# A helical minibinder against an aphid SWIM-type domain protein

The target is a SWIM-type domain-containing protein from Aphis craccivora, and the sequence used here may be just one of its domains.

Target sequence: MSIDTNLIGKAAINTAYGLRTEGVAIEAYNKMFKVKTVRAGLTIHSKYPWLCASPDALVLSQNGNINKILEIKCPISCRNKLIFDEDSKKCNLSYLKYENDEIVLKSSHQYYTQCQIIMFVTGLDKCDLFIYNSIKPLLICLEKDELFLKKVILKLEYFYFNYFLPNIISSSNK

Its binding site takes in a polar stretch from S108 to Q114, a loop carrying L51 and C52, and a helix displaying K155, L156, Y158, F159, Y163 and F164. The binder has 75 residues and three helices.

Starting binder: MTYKEIEDFLEEMFAAIMALVPKEQQPAFAKVFKEMMKEVREKKKKGEKLTEEELRRLFKKAMEKFVEEVKKAKQ

Modelled complex:
């Protein structure tokens, strides 16, 4: 039996749950923090026009200005259990850690990179990562990490011009 | 580059590119990337040399599969 068959079925279930639950999660966020959010369209970076992003939502300040990015994660593995166990001080998601009396997102995980890139493209300095379940949602507040971004953008630019762009040109000629 | 360096580079680029892929297409991209990494790891197991030309070929193959997956989702 192929491992791919199991992974495809699991991935499809996870995707459907996440998409179905995102709207509920955004409504919960708005209510919990007494804010308004709006859907964002495609955003293109002014200096790097080959970079674009679509945040899950934008958070408005009381004055109606765009304050920060909202990114939603609805982990199916925690749909029926606490994300953070206060008694054991244990995070039930592999991308979180408990450090210095705070729950933080591991900077080595792809979600950190995703949030940072979205902040870079949009020009916004703050991102709320809202990890939603019906039991007890968790909010991770992220700020733009300029040193991290400097390194990642340089590598991403190298990758784009050396791997992505040549393959597009080659495919078009054939 | 060593296989460790190649794997680390590809994983880092996957994370960055996921931020640029529309959310509805992210599962398709993740699937294709996972298949590409499986090939890289199989070549590592066999002791094959992974040249830059072969790496470009694997990436081209992955992009073609990604386009196919996106087209299927549109119907």
């Amino acid at each position: 039996m192929s491992i791919d068959t199991n992974l495809i079925g699991k991935a499809a279930i996870n995707t459907a749950y996440g998409l179905r639950t995102e709207g509920v999660a955004i409504e919960a966020y708005n209510k919990m923090f007494k804010v308004k959010t709006v859907r964002a369209g495609l955003t293109i970076h002014s200096k790097y026009p080959w970079l674009c992003a679509s945040p899950d939502a934008l958070v408005l300040s009381q004055n109606g200005n765009i304050n920060k990015i909202l990114e939603i994660k609805c982990p199916i593995s925690c749909r029926n259990k606490l994300i953070f166990d206060e008694d054991s001080k244990k995070c039930n998601l592999s991308y979180l850690k408990y450090e210095n009396d705070e729950i933080v997102l591991k900077s080595s995980h792809q979600y950190y990179t995703q949030c940072q890139i979205i902040m870079f493209v949009t020009g916004l300095d703050k991102c709320d990562l809202f990890i939603y379940n019906s039991i007890k949602p968790l909010l991770i507040c992220l700020e733009k990490d300029e040193l991290f971004l400097k390194k990642v953008i340089l590598k991403l630019e190298y990758f784009y011009f050396n791997y992505f762009l040549p393959n597009i040109i080659s495919s078009s000629n054939k | 580059m060593t296989y460790k360096e190649i794997e680390d580079f590809l994983e880092e680029m996957f994370a960055a590119i996921m931020a640029l892929v529309p959310k509805e297409q992210q599962p398709a991209f993740a699937k294709v990337f996972k298949e590409m990494m499986k090939e890289v790891r199989e070549k590592k197991k066999k002791g094959e040399k992974l040249t830059e030309e072969e790496l470009r070929r694997l990436f081209k193959k992955a992009m073609e599969k990604f386009v196919e997956e996106v087209k299927k989702a549109k119907q």

Every structure and binding outcome here is computed, not measured. Each mutant is built on and compared with the baseline, the best design so far.

## Helix 1 and its neighbors

The binder bearing D8Q/A15G/K65L is predicted to far outperform the starting design and becomes the baseline. Unlike the aspartate, Q8 hydrogen-bonds to the backbone of target S108. G15 only grazes target Q110 and T113, where alanine packed, and L65 makes no lasting contact. The pose shifts and binder E11 engages target H109 and Q110, perhaps because glycine leaves more room.

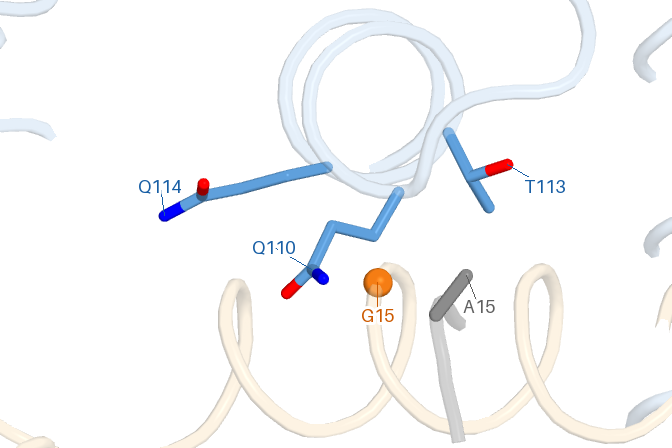
Binder A15G beside target Q110, T113 and Q114, with the old side chain gray, the new one orange and target residues blue. These views use one predicted model apiece and draw its polar contacts as dashes; only those that persist from model to model count as bonds in the text.

L20M/E35Q, in helices 1 and 2, is predicted to strengthen binding greatly and is carried forward. M20 lies against target L51 and C52 just as leucine did, and position 35 stays off the target. Binder K23 picks up a hydrogen bond to the backbone of target I72, but the contacts hardly explain so large a gain.

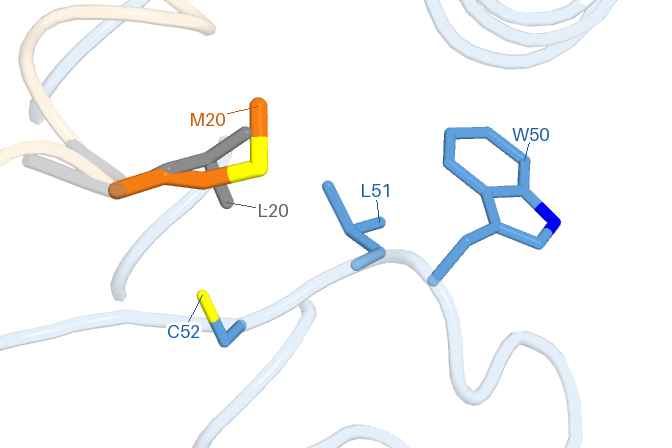
Binder L20M beside target W50, L51 and C52.

M13Y/I17L/E24A/F59Y is predicted to be unfavorable for binding and is dropped. M13 rested on target K155, L156 and F159, whereas tyrosine barely reaches L156. L17 loses target F159, Y59 loses target F164, and position 24 remains marginal. Thinner hydrophobic packing is a plausible cause.

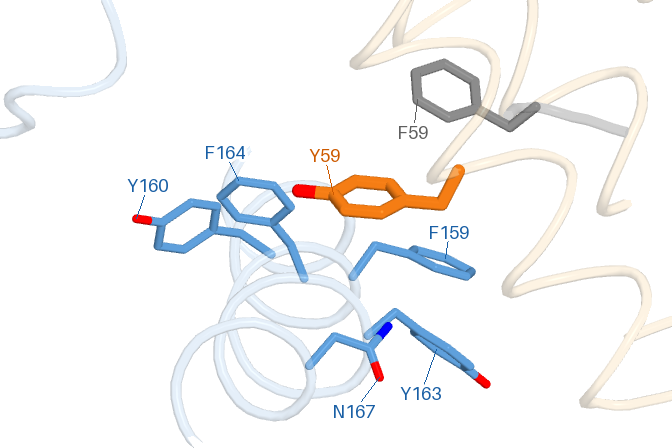
Binder F59Y with target F159, Y160, Y163, F164 and N167.

## Helix 3 and the aromatic patch

The binder bearing A28I/F33K/R56Y/K60F is predicted to beat the baseline and replaces it. R56 touched only target Y163, while Y56 also covers Y158 and F159. F60 keeps the lysine's contact with target N167 and adds F159, Y163 and F164. I28 makes no contact, and K33 still meets target Q110. Covering exposed aromatic rings with nonpolar groups probably helps, though no substitution is tested alone.

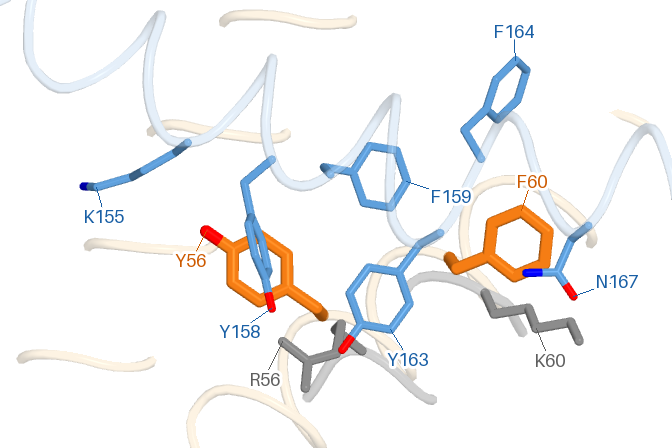
Binder R56Y/K60F near target Y158, F159, Y163 and F164, with the old binder laid onto the new pose.

## Contacts along helices 1 and 2

F9D/G15S/M18P/E69D, mostly in helix 1, is predicted to weaken binding sharply and is discarded. D9 gains a salt bridge to target K155, S15 presses on target Q110 and T113, and P18 still touches target Q114. However, D69 loses target I3, and binder Q8 and E11 lose their hold on target S108 and the Q110 backbone, respectively. Proline may distort the helix, and serine may crowd it.

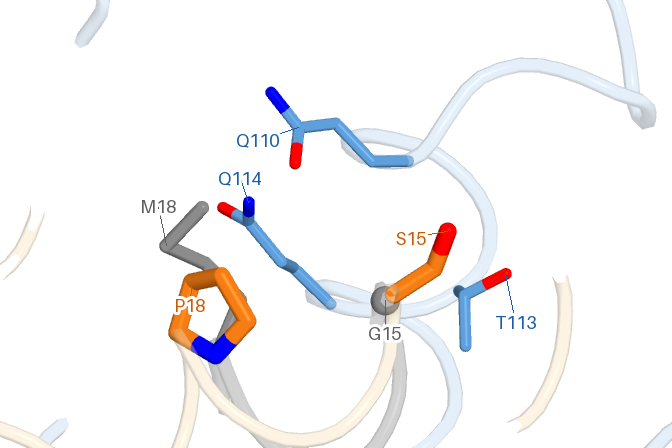
Binder G15S/M18P facing target Q110, T113 and Q114.

E11A/G15F/E39Q is predicted to be strongly unfavorable and is not kept. Alanine gives up E11's packing and backbone hydrogen bond at target Q110, while Q39 stays off the interface. F15 contacts target H109, Q110 and T113, but the pose shifts and binder Q8, E12 and M18 lose packing. The ring may wedge the helix away.

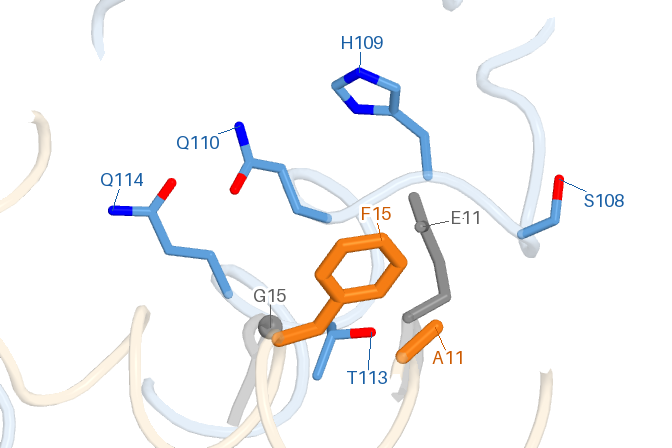
Binder G15F/E11A beside target S108, H109, Q110, T113 and Q114.

The binder bearing E12H/I17F/K23Y is predicted to perform like the baseline, which stays. The salt bridges to target K155 and D56 both disappear. In exchange, H12 hydrogen-bonds to target T113 and packs on S108, F148 and V152, while Y23 hydrogen-bonds to the backbone of target G18. F17 makes no steady contact. The new interactions seem to offset the lost charge pairs.

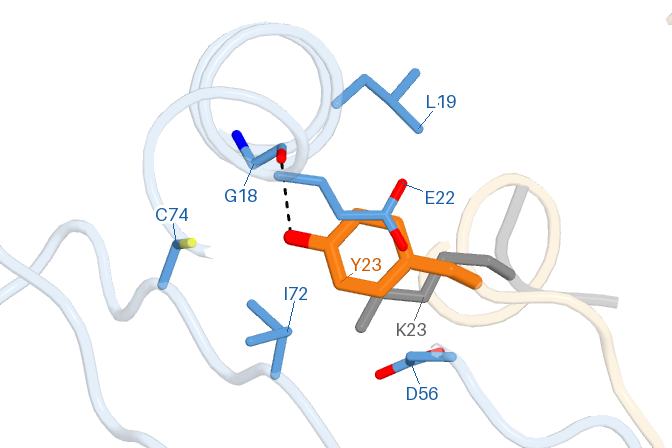
Binder K23Y among target G18, L19, E22, D56 and I72.

## Positions 56 and 59

F14M/Y56N/F59I, in helices 1 and 3, is predicted to weaken binding and is dropped. Position 14 remains peripheral, and I59 still touches target F159. N56 keeps only Y163 of the tyrosine's target partners, and binder F60 slips off F159. A short polar amide is probably a poor cover for this patch.

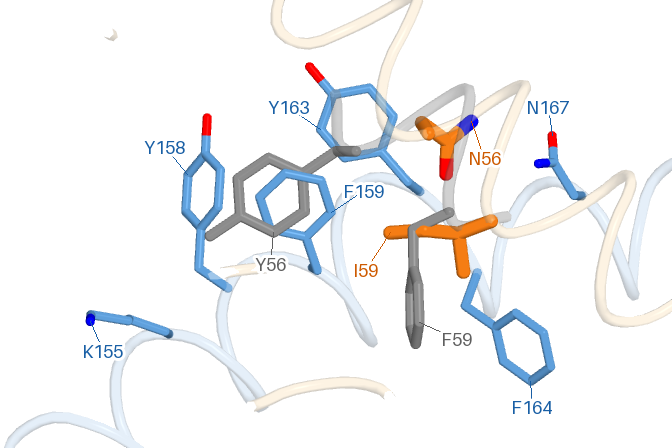
Binder Y56N/F59I facing target Y158, F159, Y163 and F164.

E11N/I17L/Y56R/F59N is predicted to be very unfavorable and is also dropped. R56 loses target Y158 and F159, and N59 leaves F159 too. N11 trades target H109 and Q110 for a hydrogen bond to the S108 backbone, while L17 makes no contact. Polar groups at both 56 and 59 likely leave the aromatic surface poorly buried.

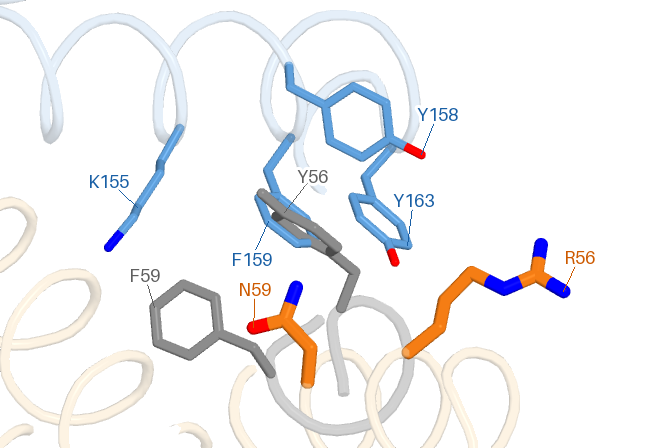
Binder Y56R/F59N near target K155, Y158, F159 and Y163.

## Across the three helices

The binder bearing K34E/E54K is predicted to match the baseline and is not adopted. Neither position steadily contacts the target before or after, so these charge reversals probably just face solvent.

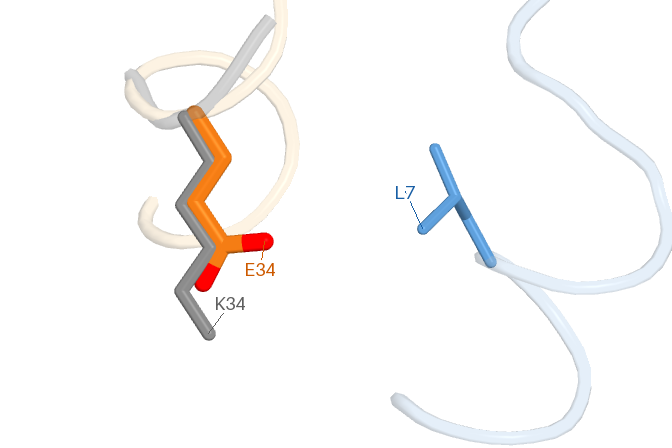
Binder K34E with target L7.

A16V/V32L, in helices 1 and 2, is predicted to weaken binding, so the baseline stands. V16 touches target I117 and L156 as alanine did, and position 32 stays off the target. Binder E12 loses target F148. Valine may be too bulky here, although the contacts alone don't settle the cause.

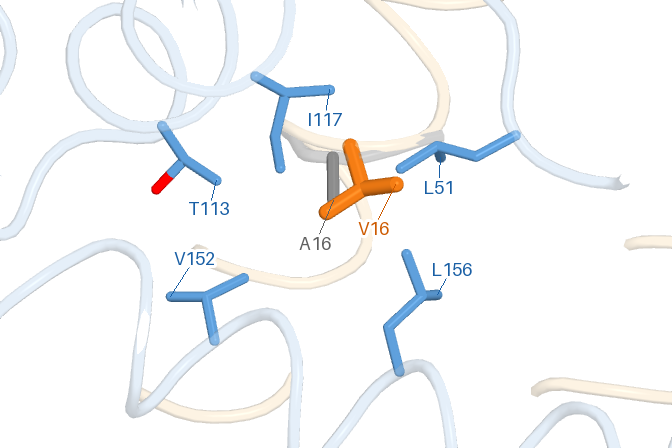
Binder A16V among target L51, T113, I117, V152 and L156.

E24Y/E39L is predicted to be neutral and is left out. Y24 only brushes target T15, much as glutamate did, and position 39 remains out of contact. Added hydrophobicity seems to gain nothing without a surface to bury.

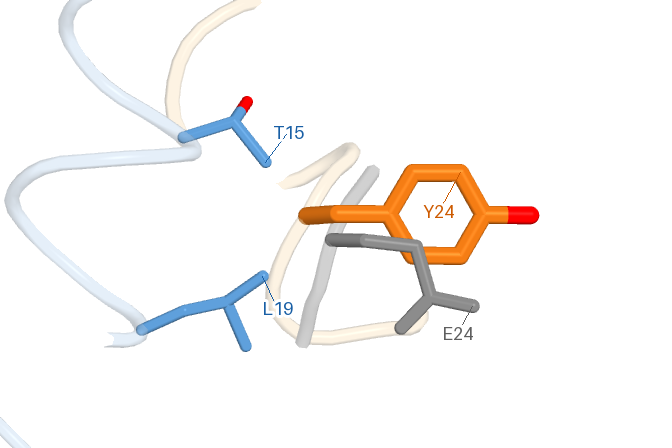
Binder E24Y near target T15 and L19.

The binder bearing Y56L/F60M is predicted to perform about as well as the baseline, which is retained. L56 keeps target Y158, F159 and Y163. M60 keeps target F159, F164 and N167, though not Y163. This suggests the patch needs sizable nonpolar side chains, not necessarily rings.

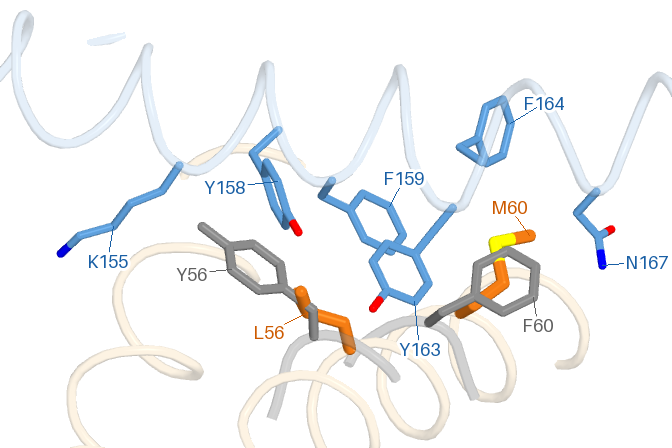
Binder F60M/Y56L against target Y158, F159, Y163 and F164.

Q8N/E12K/A16R/E24A, mainly in helix 1, is predicted to weaken binding severely and is discarded. The complex cannot be modeled with confidence, so the new contacts are unknown. In the baseline pose, K12 would put a positive charge near target K155, and R16 would force a long charged group against target I117 and L156. Either could be disruptive.

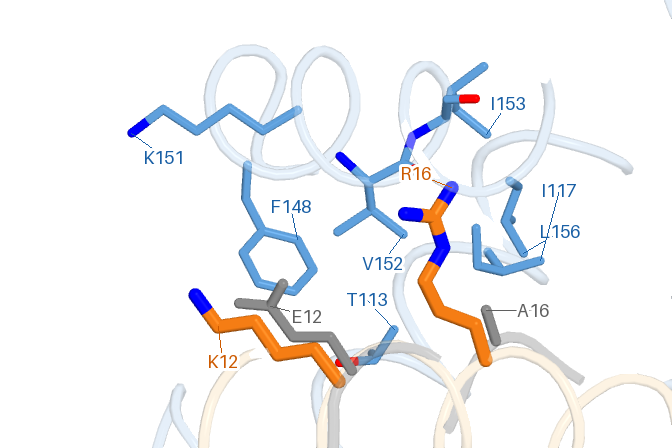
Binder A16R/E12K laid onto the baseline pose, near target I117, F148, V152 and L156.

E24H/K31Q/E53N is predicted to be neutral and is not carried forward. Q31 keeps target A11 but loses I3 and L7, while N53 gains a hydrogen bond to target Y163. H24 barely meets the target. These edge changes may cancel or simply matter little.

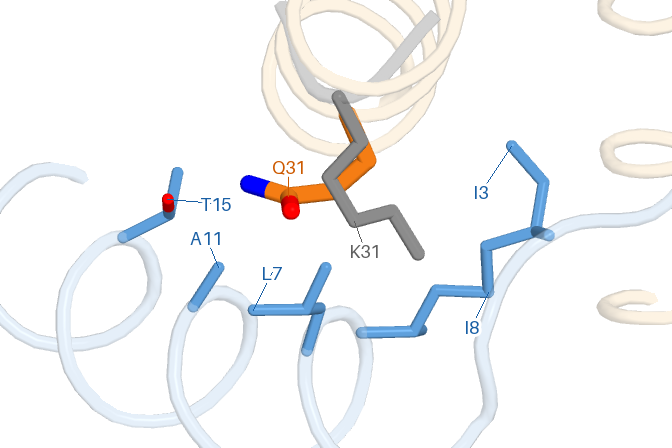
Binder K31Q near target I3, L7, I8 and A11.

The binder bearing Q8S/E11I/G15H/F60Y is predicted to underperform the baseline and is dropped. S8 and I11 lose the hydrogen bonds to the backbone of target S108 and Q110. H15 packs on target H109, Q110 and T113, but binder A16 loses target I117 and binder M18 loses target Q114, again suggesting crowding. Y60 retains the phenylalanine's target partners except Y163.

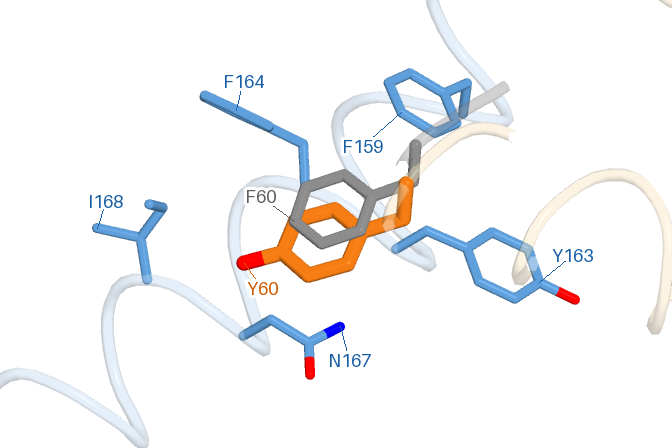
Binder F60Y beside target F159, Y163, F164 and N167.

## What this target wants from a binder

The best design carries D8Q/A15G/L20M/A28I/F33K/E35Q/R56Y/K60F/K65L. It has a confidently modeled interface and is predicted to bind far better than the starting design.

Final binder: MTYKEIEQFLEEMFGAIMAMVPKEQQPIFAKVKKQMMKEVREKKKKGEKLTEEELYRLFFKAMELFVEEVKKAKQ

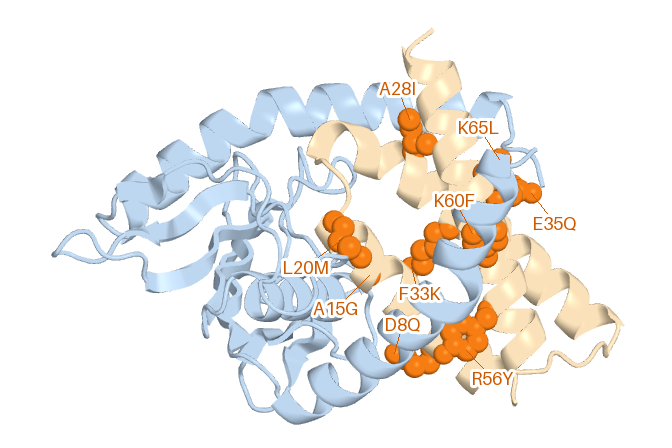
The final complex, with the target pale blue, the binder pale orange and side chains that differ from the start as orange spheres.

Every mutant combines substitutions, so preferences at single positions are inferences. On helix 1, the predictions favor polar side chains long enough to reach the target's S108–Q110 backbone, as Q8 and E11 do. They also favor glycine at 15 and alanine at 16, with M13 lying on target L156 and F159, and M20 on target L51 and C52. Binder E12 and K23 pair with target K155 and D56, though histidine and tyrosine, respectively, are tolerated when introduced together.

On helix 3, the predictions favor large nonpolar side chains over the target's Y158, F159, Y163 and F164: tyrosine or leucine at 56, phenylalanine at 59, and phenylalanine or methionine at 60. Binder positions 24, 34, 39 and 54 appear permissive. The models argue against bulk at 15 or 16, proline within helix 1, lysine at 12 combined with arginine at 16, and short polar or charged residues at 56 and 59.